# Designing a nanobody against an F420-dependent oxidoreductase

The target is a TIGR03668 family PPOX class F420-dependent oxidoreductase from a Chloroflexota bacterium.

Target sequence: MGTANLDIAVIDAGLRRRIARVRVGHFATSEGRIPSVVPVCFVLLGETVYQAIDGKPKSVDPAQLRRVKNVRANPNAALLVDHYVEEWRRLWYVLLRGTARIVDAGTEQRRAIIALRKKYSQYRTTVPLPLDALVIAIDVRQLRHWRASSAGRGRARRPGRPA

Starting nanobody, numbered sequentially along the chain: EVQLVESGGGLVQAGESLRLSCAASGSIIDIASAGWYRQPPGKQREGVAAIFPSGNTIYAESVKGRFAISKANAKNTVYLQMNSLRPEDTAVYYCKVSYEVDDYWGQGTQVTVSS

The two are predicted to dock like this:
Amino acid sequence: MGTANLDIAVIDAGLRRRIARVRVGHFATSEGRIPSVVPVCFVLLGETVYQAIDGKPKSVDPAQLRRVKNVRANPNAALLVDHYVEEWRRLWYVLLRGTARIVDAGTEQRRAIIALRKKYSQYRTTVPLPLDALVIAIDVRQLRHWRASSAGRGRARRPGRPA
Amino acid sequence: EVQLVESGGGLVQAGESLRLSCAASGSIIDIASAGWYRQPPGKQREGVAAIFPSGNTIYAESVKGRFAISKANAKNTVYLQMNSLRPEDTAVYYCKVSYEVDDYWGQGTQVTVSS
């Protein structure tokens, strides 16, 4: 029965660290009935996931990418973060669902880009991410956390404890 | 270091309204996620409402249509307007602010709704 009935996503400190360690998320969008799933670099700040459209080859306008078109047409989106190893009792995933939006100006854009450049050194070096890059944000409304092992699951954080 | 101060709790009759406030130190409410949680007597803490930097909001089903979360960025404050209060809304209410990779919690304010 995991976290199936969450009206409001709760991302505690342990879950946040687990998500933060993952380098690739699988970003799901749809313009209507046709799904699109692509791997993305991402960062979680607060309750919002950010990715950037970066220094791709000049032949591709960021606004014409499928995921950008899809977000503009349909803001419902998801990010899957998972951990696959051959020791299946160590498997887990987190599915983050929410409202996606384009962030192309302001403090939020800059914060997201700075955080992405911090998490991925390649964005500071081989694939420089400019501070005005187009950003996609997902305001996380719901989540599902599944783990093959239940041993560490469910320790609740109490009010007033540092996360 | 962010500190949160809740206020506005108290004792009210069923059907009445209360407005909770959560004032944050520093100017972070514009760029942070904020929310209200509550812990009813003898029960686990539960989410009530949240507001994102975008201004988007979400609500627990039990309060949808009765409660409204809002923020005043200039005052660095988050509010919870609680209308049509019921005895089951009795709880300690906590403000939470998620900024960057950290979560901050207030110390809580008691709301008691008598029938």

All structures and outcomes here are computed, and none has been tested by experiment.

## Ile58Trp

What happens when tryptophan replaces Ile58 in the binder's CDR2?

Prediction: The calculation strongly disfavors this mutant. Ile58 rests against target Ile8 and Arg141, whereas tryptophan yields no reliable complex, perhaps because its double ring is too bulky.

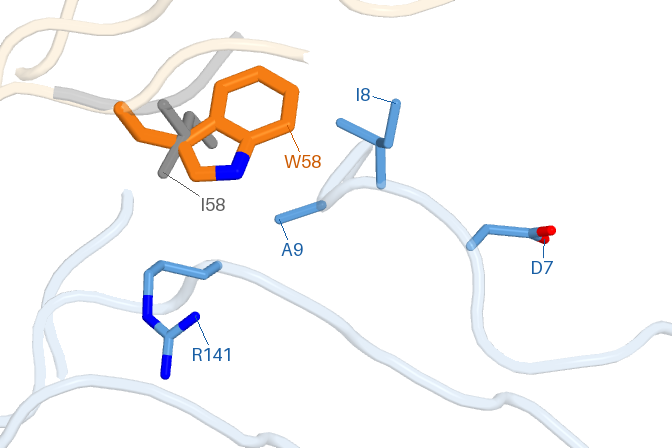
Ile58Trp near target Ile8 and Arg141, with the old side chain gray, the new one orange and target residues blue. The close-ups each come from a single predicted structure, whose polar contacts are dashed; some don't hold up in repeat predictions, and the text doesn't count them.

## Ser33Ala

Does Ser33 in CDR1 need its hydroxyl?

Prediction: The calculation is indifferent, so serine stays. Alanine loses the hydrogen bond to target Glu47's backbone but still touches that residue, suggesting the bond is dispensable.

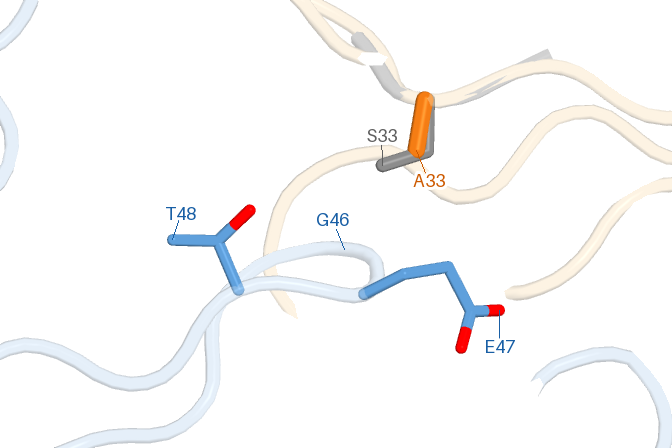
Ser33Ala beside target Gly46, Glu47 and Thr48.

## Phe52Asn

Can asparagine stand in for Phe52 in CDR2?

Prediction: It is heavily disfavored. The phenyl ring lies against target Glu47, Asp139 and Val140, a surface a small amide probably cannot cover, and the mutant has no dependable pose.

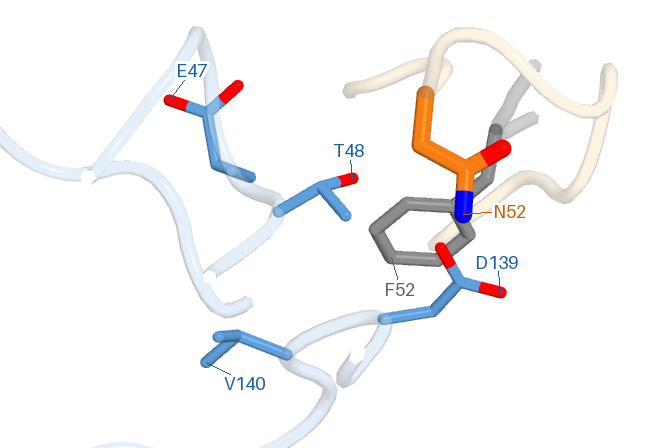
Phe52Asn near target Glu47, Asp139 and Val140.

## Ile58His

How does histidine fare at binder position 58?

Prediction: The calculation favors it, and this mutant becomes the parent sequence. Histidine keeps isoleucine's contacts with target Ile8 and Arg141. Binder Ala50 gains contact with Ile8, while binder Ile31 eases away from target Arg111. A compact polar ring may suit this partly charged patch.

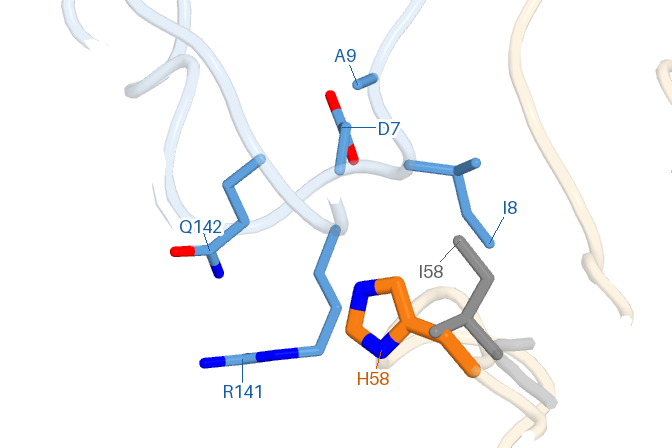
Ile58His near target Asp7, Ile8 and Arg141.

## Phe52Asn and Asp103Glu

What if Phe52Asn comes with a longer acid at position 103 in CDR3?

Prediction: The pair is strongly disfavored. No credible complex preserves Phe52's packing or Asp103's salt bridge to target Arg16. Phe52Asn did this alone, so we learn little about glutamate.

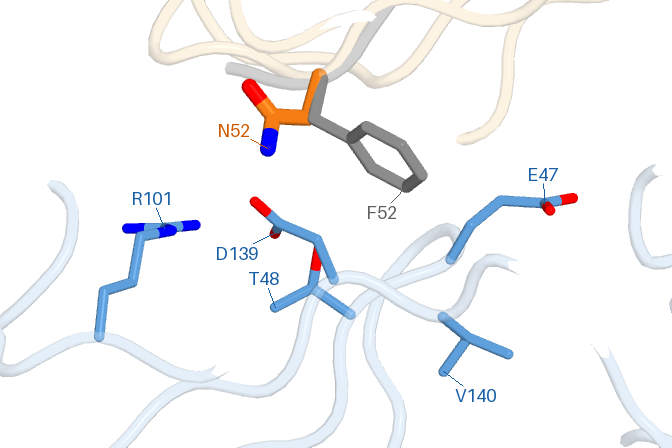
Phe52Asn near target Glu47, Asp139 and Val140, with the mutant laid onto the earlier design's pose.

## Ile31Leu and Asp103Leu

What do leucines at 31 in CDR1 and 103 in CDR3 do?

Prediction: Strongly favored by the calculation, they enter the parent sequence. Ile31 only grazed target Arg111, while Leu31 lies along the helix at Thr107, Glu108 and Arg111. Leu103 contacts target Asp12, giving up the Arg16 salt bridge but also removing a negative charge near target Glu47.

Binder Lys96 trades a hydrogen bond to target Ile11's backbone for packing on Val10. Binder Val101 reaches target Arg16, and binder Ala50 loosens from Ile8. Better packing and less repulsion may both help, but neither replacement is tested alone.

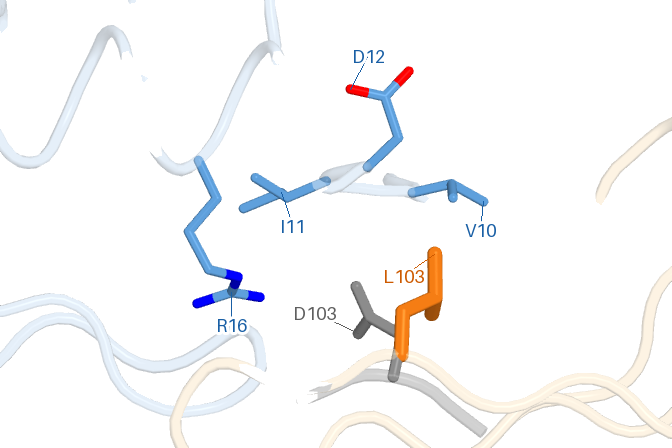
Asp103Leu near target Val10, Asp12 and Arg16.

## Phe52Asn and His58Gln

How does Phe52Asn behave alongside glutamine at 58?

Prediction: The calculation weighs heavily against this mutant, which finds no reliable pose. In the parent sequence, His58 now hydrogen-bonds to target Asp7 besides touching Ile8 and Arg141. Losing the Phe52 ring could explain the outcome, leaving glutamine's effect unknown.

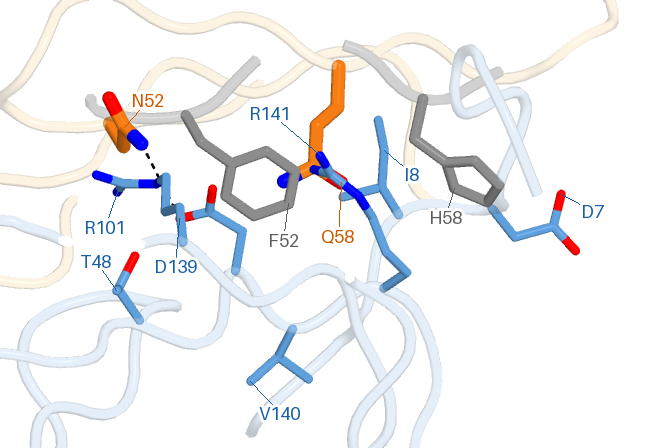
His58Gln and Phe52Asn near target Asp7, Ile8, Asp139 and Arg141.

## Ser98Ile

What follows when Ser98 in CDR3 becomes isoleucine?

Prediction: The replacement is sharply disfavored. Serine touches target Gly46 and hydrogen-bonds to Glu47; isoleucine touches both but cannot make that bond. Binder Lys96 and Trp105 also lose target Val10, and binder Val101 loses Arg16, suggesting that the added bulk displaces the loop.

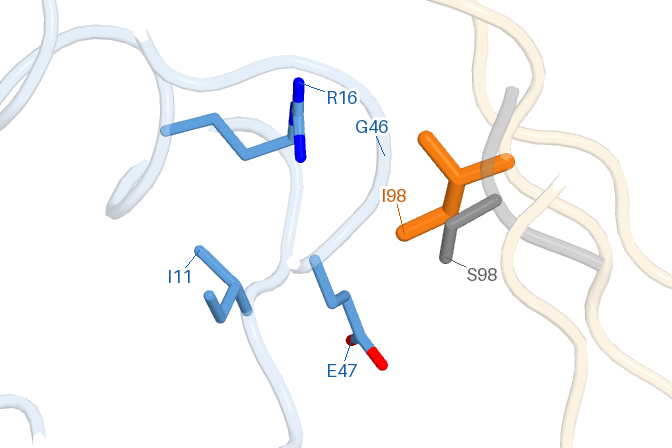
Ser98Ile near target Arg16, Gly46 and Glu47.

## Tyr59Ser

Does shrinking Tyr59 in CDR2 to serine matter?

Prediction: Serine is favored and joins the parent sequence. Tyrosine only brushed target Asp7 and Ile8, and serine brushes Ile8 alone, while binder Asn56 loses its hydrogen bond to target Asp139. These contacts do not explain the gain.

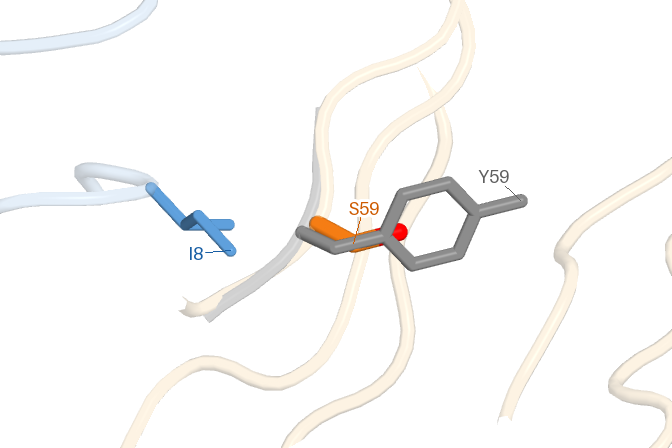
Tyr59Ser near target Ile8.

## Phe52Ile and Ser59Arg

What about isoleucine at 52 together with arginine at 59?

Prediction: The calculation strongly disfavors the combination. Phe52 by now also touches target Arg141, while Ser59 is peripheral, and the mutant has no trustworthy pose. Loss of the flat ring is a plausible cause, though arginine may contribute.

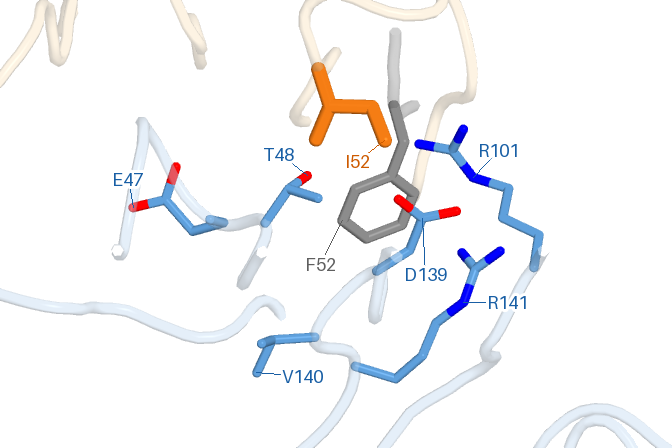
Phe52Ile near target Glu47, Asp139, Val140 and Arg141.

## Leu31Asp and Phe52Tyr

How does the binder respond to aspartate at 31 and tyrosine at 52?

Prediction: This mutant is disfavored. Asp31 keeps only target Arg111 of leucine's three helix partners. Tyr52 retains target Asp139 and Val140 and hydrogen-bonds to the latter's backbone, but loses Glu47 and Arg141. Either loss of packing could be responsible.

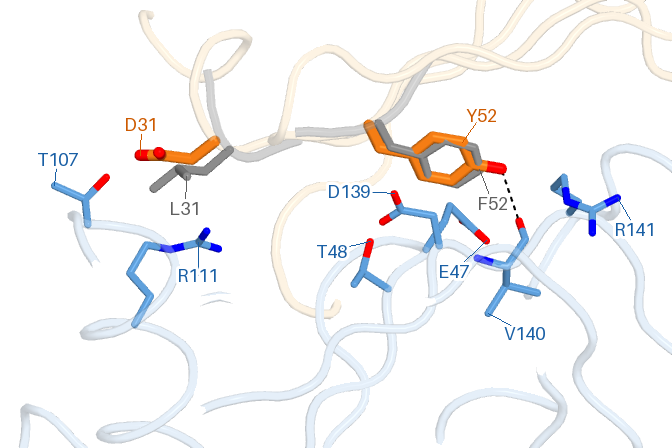
Phe52Tyr and Leu31Asp near target Thr107, Arg111, Asp139 and Val140.

## Ala50Ile

What does a larger side chain do at Ala50 in CDR2?

Prediction: Isoleucine is heavily disfavored. It packs against target Ile8 and Glu47, where alanine only skimmed Ile8. Although hydrogen bonds form elsewhere, binder Tyr99 and Glu100 lose theirs to target Arg111 and Arg16, and Leu31 leaves Glu108. The extra bulk may shift the whole binder.

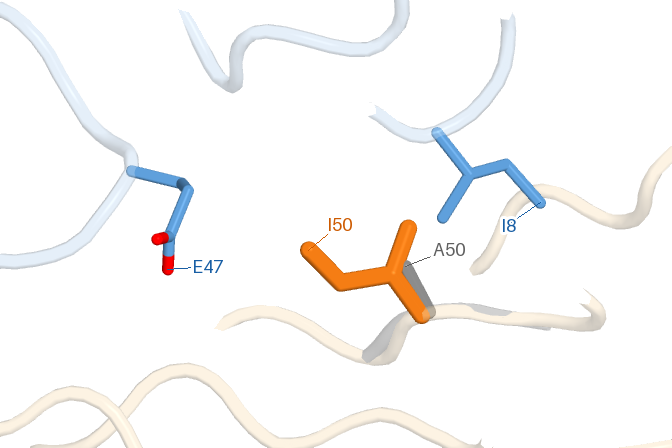
Ala50Ile beside target Ile8 and Glu47.

## Pro53Arg

Can arginine take over from Pro53 in CDR2?

Prediction: The calculation comes down hard against it and offers no convincing complex. Proline lightly touches target Thr48, Tyr50, Arg101 and Glu108. Arginine may crowd this space or remove rigidity that shapes the loop.

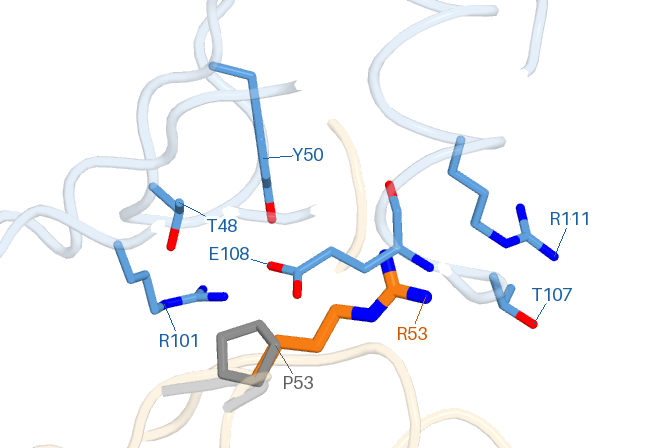
Pro53Arg near target Thr48, Tyr50, Arg101 and Glu108.

## Ser33Val and Ser98Thr

What if binder serines 33 and 98 both become branched residues?

Prediction: Together they are strongly disfavored, and no reliable pose emerges. Both serines hydrogen-bond to target Glu47. Since alanine was tolerated at 33 and threonine keeps a hydroxyl, crowding is a reasonable guess, though we cannot say at which position.

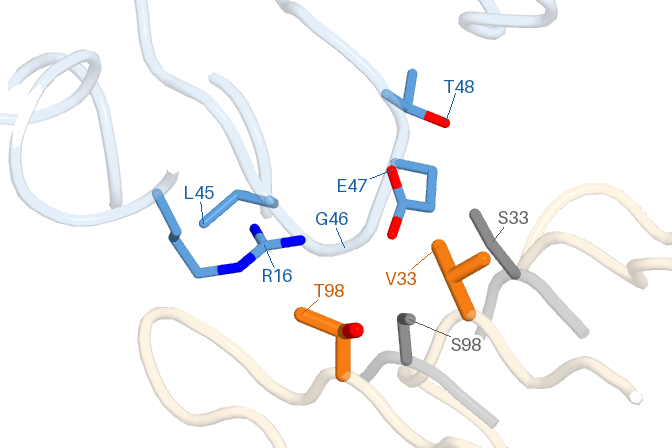
Ser33Val and Ser98Thr around target Gly46 and Glu47.

## Ser54Lys

How does lysine fare in place of Ser54 in CDR2?

Prediction: It is greatly disfavored, leaving the binding pose uncertain. Serine sits against target Arg101, where a long, positive side chain probably meets both crowding and repulsion.

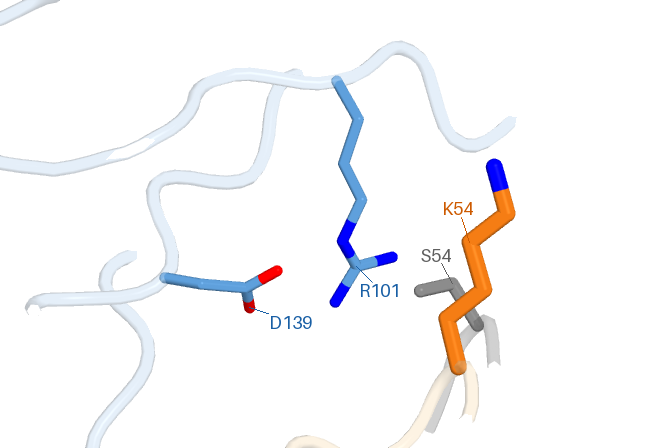
Ser54Lys near target Arg101 and Asp139.

## Leu31Glu

What does glutamate do at binder position 31?

Prediction: The calculation disfavors it. Glu31 forms a salt bridge with target Arg111 but gives up leucine's contacts with Thr107 and Glu108, and binder Tyr99 loses its hydrogen bond to Arg111. As the Asp31 mutant also hinted, covering the helix seems to matter more than matching its arginine's charge.

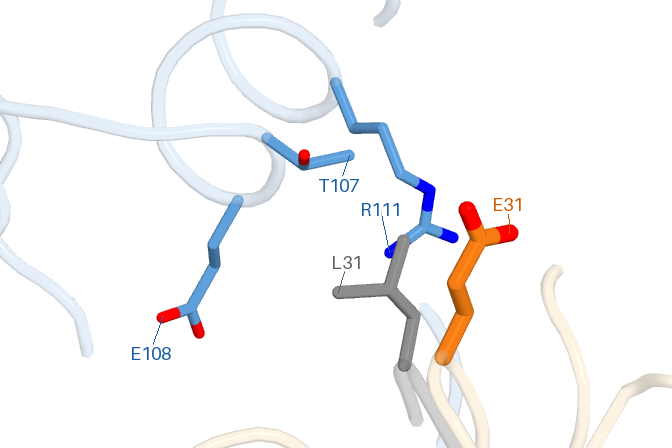
Leu31Glu beside target Thr107, Glu108 and Arg111.

## Ser98Arg

And arginine at binder position 98?

Prediction: This replacement is strongly disfavored by the calculation. Arginine exchanges serine's hydrogen bond to target Glu47 for a salt bridge and bonds to Ile11's backbone, but brings positive charge close to target Arg16. Binder Ser33, Lys96 and Leu31 lose contacts with target Glu47, Val10 and Glu108, respectively. As with isoleucine, size is a likely problem.

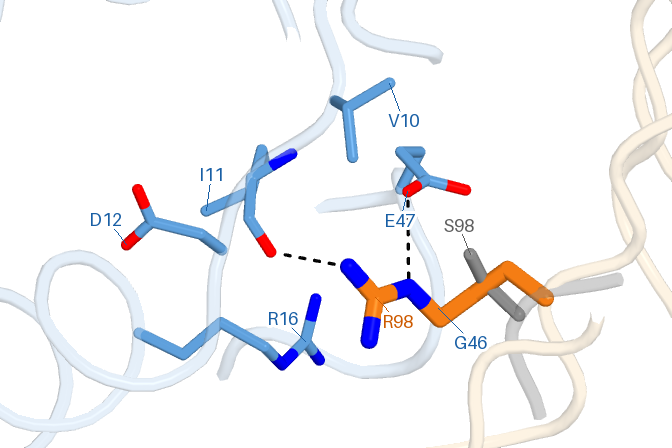
Ser98Arg near target Ile11, Arg16 and Glu47.

## The final design

The best design carries Ile31Leu, Ile58His, Tyr59Ser and Asp103Leu. The calculation strongly favors it over the start and models its interface with confidence.

Final sequence: EVQLVESGGGLVQAGESLRLSCAASGSIIDLASAGWYRQPPGKQREGVAAIFPSGNTHSAESVKGRFAISKANAKNTVYLQMNSLRPEDTAVYYCKVSYEVDLYWGQGTQVTVSS

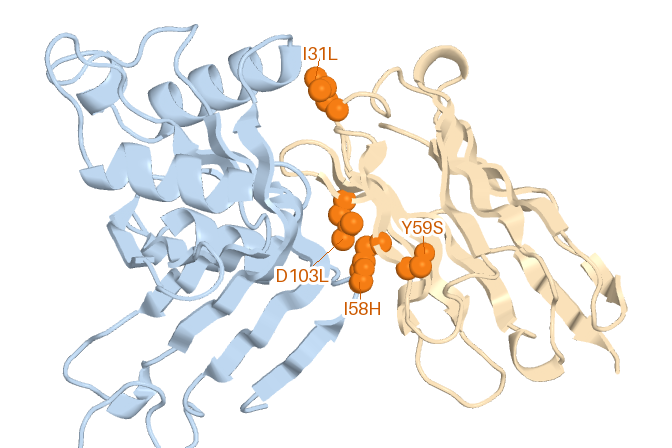
The final complex, with the target pale blue, the binder pale orange and the side chains that differ from the start as orange spheres.

## What this target wants from a binder

The predictions favor phenylalanine at binder position 52, spread across target Glu47 and Asp139 to Arg141; every mutant that replaces it is disfavored. They favor histidine at 58, beside target Asp7, Ile8 and Arg141, and serine over tyrosine at 59. Leucines at 31 and 103 are favored as a pair, one on the Arg111 helix and the other near target Val10 and Asp12.

Around target Gly46 and Glu47, the predictions favor small residues: serine at binder position 98, serine or alanine at 33, and alanine at 50. Binder Lys96 supplies a salt bridge to Glu47, Tyr99 and Glu100 engage target Arg111, and Tyr37 and Trp105 cover target Val10, though these positions are never varied.

The predictions argue against tryptophan at 58, acids at 31, long positive side chains at 53, 54 or 98, and added bulk near target Glu47. Here a new salt bridge or extra packing tends to be disfavored when it costs contacts elsewhere.